Swapping residues in a nanobody against 3-isopropylmalate dehydratase

Target, 3-isopropylmalate dehydratase from Lutibacter (possibly one domain): MVKFNKILSTAVPLPIENITTNQIIPAQFLKTSTREGLEKKLFKDWRYHNDGSVNDDFILNKDAYFGKILITGNNFGCGKNHKNAIWAIHDYGFRVVISSSFNNNFKYNSLNNNILPAQISKGFLQTLLKITTSDPKSLILVDFEEQIVTLKDTNQSEKFEIN

Starting nanobody, numbered sequentially like the target: QVQLVESGGGLVQPRGSLRLSCAASGFTFSNFWMSWYRQAPGKEREMVSTISTDGSITNYSDSVKGRFTISRDNAKNTVYLHMNSLKPEDTAVYYCNALFVPRWPWGQGTQVTVSS

In silico complex, binder last:
């Protein structure tokens, strides 16, 4: 099994605080035992209109925003039933979620399911959200071993917490 | 249900000023970065300005930087756009919405017309 020690990637900024597991995937999928297809449900109620058509205003549907890193507001993954939400995040293609805080159970389940929950200061988070929003090609280096997030354009960096 | 109600538009002379307001309801307003967008006839809607949840971070498109100021009042669930030094190119319907967020109904917008 290949182990990621560093990730250098662009990032998708999702500047919303207190994103719940019900927003990460619809509630009916939170308790299913089936992992196959959950990536198609990631943020489904935001990615699609009620008639099933694509919501072009939502960031995951914008081609300019891509990569292995999801940057969010504080308290990402609040609510219950974290495992299926984390599977959706991983199988969609994300490997790191950056926030200023995480629900403790979300953090634990993320680490056990190959998603790095990188917790940084509110100030640095706001800087990352601003820069990645305005320049989607900005590269972010996440060093798991040293526990450092670096914005490559400016070399600004900060240690992150896992615990 | 989510509602976004824009107001404060009007007809102004070049170099004039306007203050737009957007009243939001039906969601936890303070959780979201908010943006102003505009749509001129025959063009796609474009982002004009963005403000973070507590107001500490703002962004502006190059076309309005230095002339427009975004602000918010979380106690009133309202975002504002103070527009100075208006140009005919600023003529558009102005809308507010959350930045990159779930599909909400767009409001009716508020028309800004700058005479040439």
């Amino acid at each position: 099994m290949v182990k990621f020690n560093k990730i250098l990637s662009t990032a998708v900024p999702l500047p919303i605080e207190n994103i719940t597991t019900n927003q990460i995937i619809p509630a009916q999928f939170l308790k299913t035992s089936t992992r196959e297809g959950l990536e198609k449900k990631l943020f489904k109620d935001w990615r699609y209109h009620n008639d099933g058509s694509v919501n072009d205003d939502f960031i995951l549907n914008k081609d300019a925003y891509f990569g292995k890193i999801l940057i969010t507001g504080n308290n990402f993954g609040c609510g219950k039933n974290h495992k299926n939400a984390i599977w959706a995040i991983h199988d969609y293609g994300f490997r790191v979620v950056i926030s200023s805080s995480f629900n403790n159970n979300f953090k634990y389940n993320s680490l056990n399911n190959n998603i790095l929950p990188a917790q940084i200061s509110k100030g640095f988070l706001q800087t990352l959200l601003k820069i990645t929003t305005s320049d989607p090609k900005s590269l972010i280096l996440v060093d798991f071993e040293e526990q450092i997030v670096t914005l490559k354009d400016t070399n600004q960096s900060e240690k992150f917490e896992i615990n | 249900q989510v509602q976004l109600v824009e107001s404060g538009g009007g007809l102004v002379q070049p170099r004039g000023s306007l203050r737009l307001s957007c009243a939001a309801s039906g969601f936890t307003f303070s959780n979201f970065w908010m943006s102003w967008y505009r749509q001129a006839p025959g063009k796609e809607r474009e982002m004009v300005s963005t403000i973070s949840t507590d107001g500490s971070i703002t962004n502006y498109s190059d076309s309005v930087k230095g002339r427009f100021t975004i602000s918010r009042d979380n106690a009133k669930n309202t975002v504002y756009l103070h527009m100075n030094s208006l140009k005919p190119e600023d003529t558009a319907v102005y809308y507010c919405n959350a930045l990159f967020v779930p599909r909400w109904p767009w409001g009716q917008g508020t028309q800004v017309t700058v005479s040439s």

Nothing here was measured: all structures and binding effects came from computational prediction.

1. The first design swapped T to S at position 53, in CDR2, where threonine had rested against target E17. Afterward, predicted affinity was higher than for the starting nanobody, and this design became the reference. Serine kept the contact and added a hydrogen bond to E17, while binder S56 gained one to target Q126. Losing the methyl group probably let the hydroxyl approach more easily.

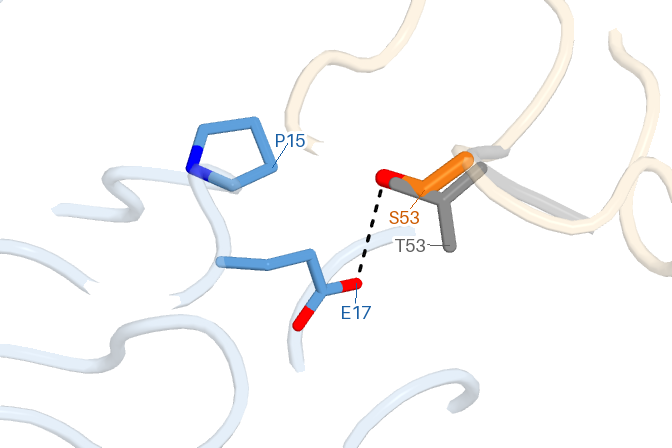
T to S at position 53 near target P15 and E17, with the old side chain gray, the new one orange and target residues blue. In every panel, a dashed line is a polar contact in that particular model; the discussion ignores those that don't recur across predictions.

2. This design combined S to Y at position 53 with, in CDR3, F to Y at 100 and P to L at 102. S53 had hydrogen-bonded to target E17, F100 had nestled among target P13, P15, I59, K62, Y65 and T133, and P102 had grazed target N55 and F58. The predicted effect on binding was strongly negative, so the reference stayed. No reliable pose emerged. Each swap added bulk, making crowding plausible.

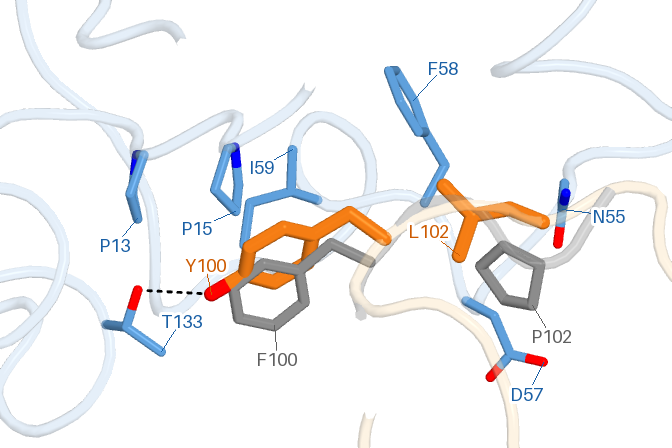
F to Y at 100 and P to L at 102, near target P15, F58 and I59.

3. Next came F to Y at position 32 in CDR1, L to A at 99 and R to P at 103. F32 had contacted target I16, L99 had touched target P15 and T133, and R103 had brushed target D45, W46 and N55. The prediction was a probable large impairment, and the swaps were dropped. The model could not place the nanobody confidently. Alanine may have covered P15 poorly, but no swap was isolated.

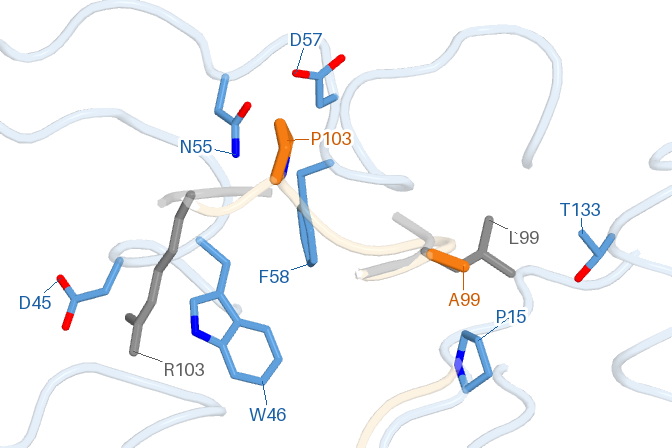
R to P at 103 and L to A at 99, overlaid on the reference pose near target P15 and W46.

4. The swaps were S to K at position 52, which had skimmed target Q126, and R to D at 103, which had lightly touched target D45, W46 and N55. In the model, the pair seemed highly unfavorable to binding and was discarded. With no dependable pose, lysine crowding or repulsion between aspartate and target D45 remained conjectures.

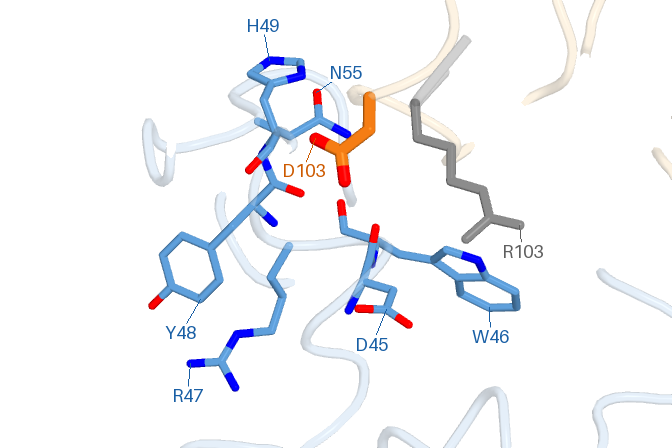
R to D at 103, overlaid on the reference pose near target D45 and W46.

5. This design paired V to T at position 101 with R to P at 103. V101 had only grazed target D57 and F58, and R103 had sat loosely by target D45, W46 and N55. After these swaps, predicted affinity was higher, giving a new reference. T101 made a backbone hydrogen bond with target N55, and P103 settled against target D45, W46, H49 and N55. Proline may have stiffened CDR3 while offering its ring to the aromatic side chains, though the credit belonged to the pair. Design 3 had therefore probably suffered from its other swaps.

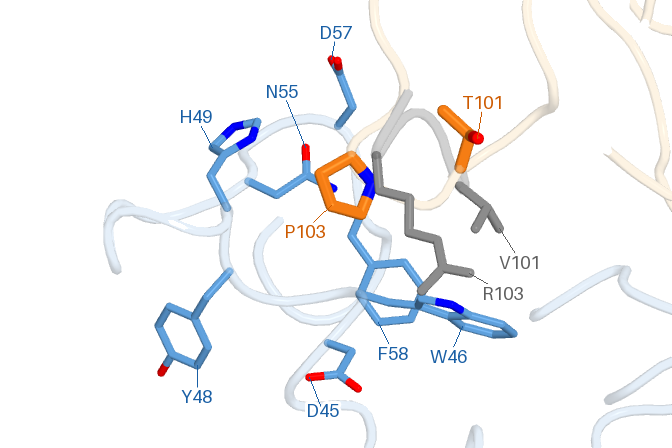
R to P at 103 and V to T at 101, near target W46, H49 and N55.

6. Here the swaps were I to T at position 57, N to D at 59 and W to F at 104. Binder I57 had lain against Q126 and K130 on a target helix, N59 had touched K130 and hydrogen-bonded to target S134, and W104 had lacked steady contact. The computed effect on binding was positive, and this became the reference. T57 kept the packing and added a hydrogen bond to Q126. Binder D59 lost the S134 bond but stayed against K130, while F104 still made no lasting contact. Polar and acidic groups plausibly suited the glutamine and lysine, although their contributions were not separated.

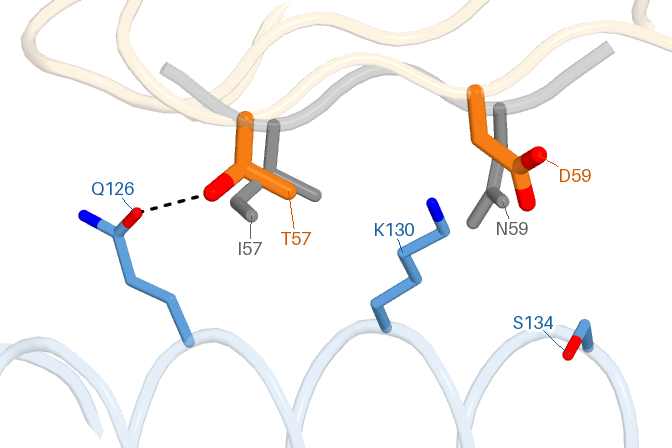
I to T at 57 and N to D at 59, near target Q126, K130 and S134.

7. The only swap was F to V at position 100, whose ring had packed against target P15, I59, K62, Y65 and T133. The model indicated a probable severe impairment, so phenylalanine stayed. No trustworthy pose was found. Valine is also hydrophobic, which suggested that this site needed the ring's size and shape too.

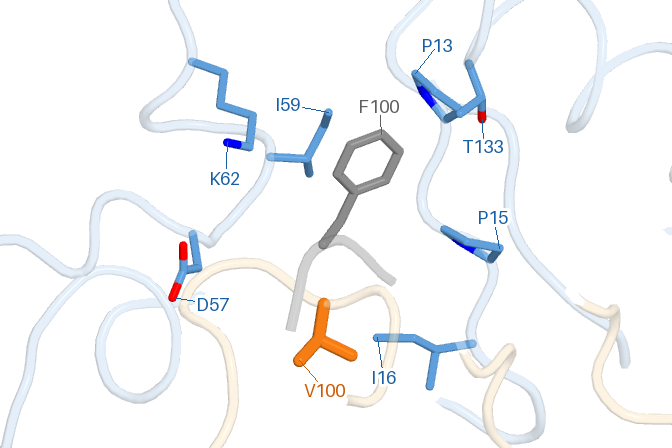
F to V at 100, overlaid on the reference pose near target P15, I59 and T133.

8. This design combined W to Y at position 33 with F to W at 100. W33 had made a backbone-to-backbone hydrogen bond with target P15 and packed against target P15, Q126 and L129, while F100 had occupied the site around target I59. The combination seemed very unfavorable to predicted binding and was rejected. Its placement was uncertain. Both positions stayed aromatic, so at least one probably needed a more exact fit.

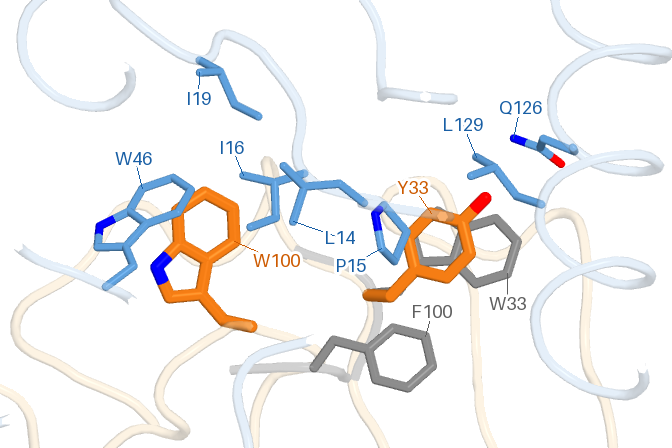
F to W at 100 and W to Y at 33, overlaid on the reference pose near target P15 and L129.

9. The swaps were S to R at position 56, which had hydrogen-bonded to target Q126, and T to V at 58, which had made a backbone hydrogen bond with target K130. Afterward, predicted affinity was about the same, and the reference was retained. R56 found no steady partner, and binder D54 lost its salt bridge to target K122, so those interactions appeared dispensable. V58 kept the K130 bond, presumably because it did not need the threonine hydroxyl.

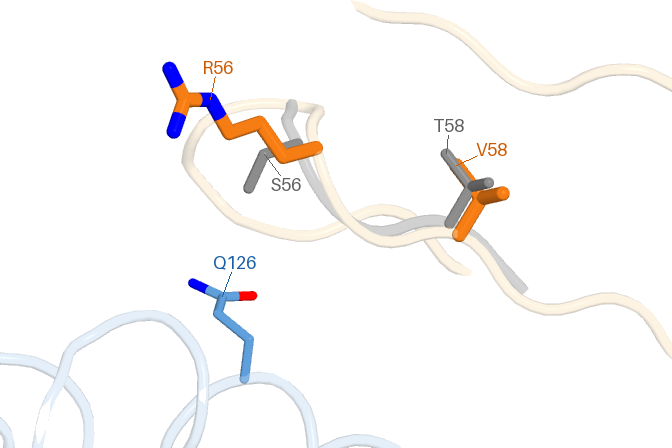
T to V at 58 and S to R at 56, near target Q126.

10. Next were T to S at position 57, F to N at 100 and P to A at 103. T57 had engaged target Q126 and K130, F100 the site around target I59, and P103 target W46, H49 and N55. The modelled effect on binding was sharply negative, and none was kept. S57 hydrogen-bonded to K130 instead of Q126. N100 hydrogen-bonded to target T133 and the P13 backbone but lost target K62 and Y65. A103 merely grazed N55, and T101 lost its bond there. The new hydrogen bonds apparently could not repay the lost packing.

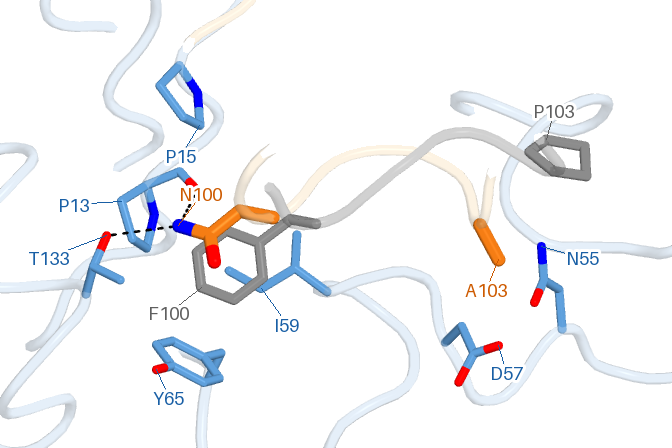
F to N at 100 and P to A at 103, near target P13, N55 and T133.

11. This design made the swaps L to W at position 99, F to S at 100 and P to E at 102. L99 and F100 had both covered target P15, and P102 had leaned on target W46. The computed verdict was a probable major impairment, leaving the reference unchanged. No convincing pose formed. Losing the F100 ring might have sufficed, judging from design 7.

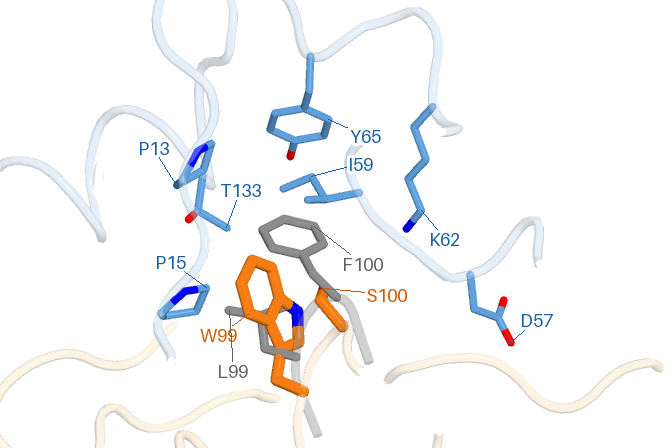
F to S at 100 and L to W at 99, near target P15, I59 and Y65.

12. The swaps were F to M at position 32, S to P at 52 and L to I at 99. The old residues had contacted target I16, Q126 (faintly) and P15, respectively. Together the swaps seemed strongly unfavorable to predicted binding and were set aside. Each new residue packed against the same partner, but T57 lost its packing on Q126, T58 its bond to target K130, and F100 its contact with P15. Altered loop shapes may have disturbed these neighbors.

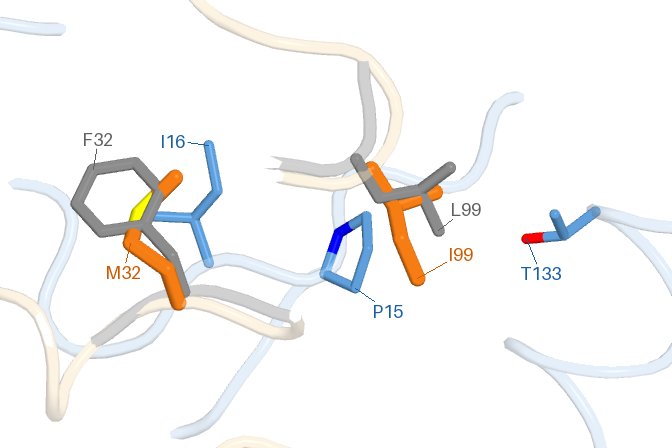
L to I at 99 and F to M at 32, near target P15 and I16.

13. This design paired F to I at position 100, in the site around target I59, with P to K at 103, which had rested on target W46, H49 and N55. After these swaps, predicted affinity was much lower, and the reference stood. I100 retained only target P15 and I59, and K103 merely brushed target D45, N50 and N55. W33 lost its backbone bond to P15, L99 its packing there, and T57 its contact with target K130. Removing both rings probably loosened the wider interface.

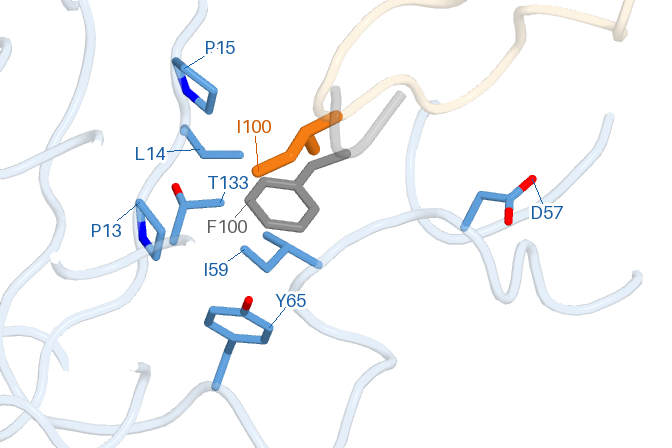
F to I at 100, near target P15, I59 and Y65.

14. S to R at position 56 was tried alone, replacing the serine that had hydrogen-bonded to target Q126. The predicted effect on binding was roughly neutral, so serine stayed. Arginine only skimmed Q126, again suggesting that this hydrogen bond contributed little.

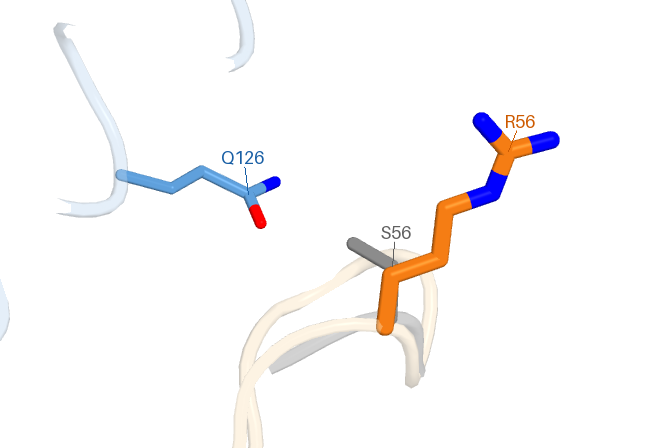
S to R at 56, near target Q126.

15. The swap was P to T at position 102, where proline had packed against target W46. The prediction was a probable large impairment, and proline was kept. Threonine still touched W46, but T101 lost its bond to target N55, P103 its contact with target H49, and T57 its packing on target Q126. Proline's backbone restraint had probably held CDR3 in shape.

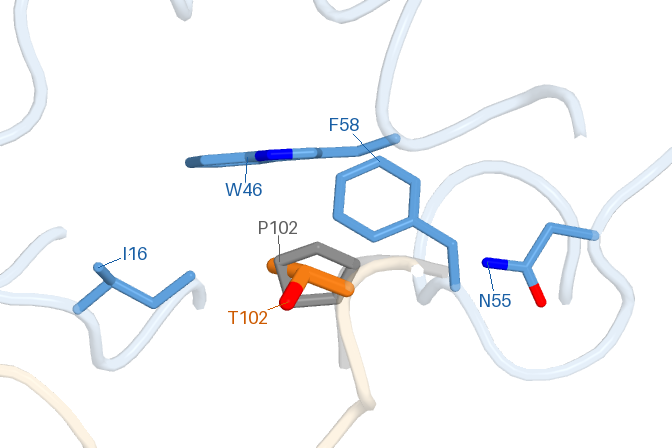
P to T at 102, near target W46, N55 and F58.

Design 6 was the best overall, with a confidently modelled interface and far better predicted binding than the start. It carried the swaps from designs 1, 5 and 6: QVQLVESGGGLVQPRGSLRLSCAASGFTFSNFWMSWYRQAPGKEREMVSTISSDGSTTDYSDSVKGRFTISRDNAKNTVYLHMNSLKPEDTAVYYCNALFTPPFPWGQGTQVTVSS

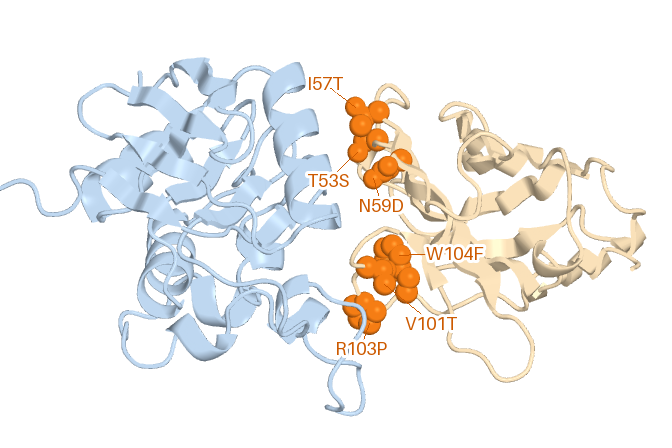
The final complex, with the target pale blue, the binder pale orange and side chains differing from the start as orange spheres.

The predictions favored phenylalanine at binder position 100, set among target P15, I59, K62, Y65 and T133, and prolines at 102 and 103 against target W46, with T101 alongside. In CDR2 they favored serine at 53 for target E17 and, as part of a group, threonine at 57 and aspartate at 59 facing target Q126 and K130. Binder N31, F32, W33 and L99 held the target loop from P15 to N18, and framework W106 hydrogen-bonded to target D57, though none was tested alone. Positions 56 and 58 tolerated the swaps tried. The predictions argued most clearly against replacing F100 or P102, and more tentatively against changing 32, 33, 52 or 99, or placing a charge at 103.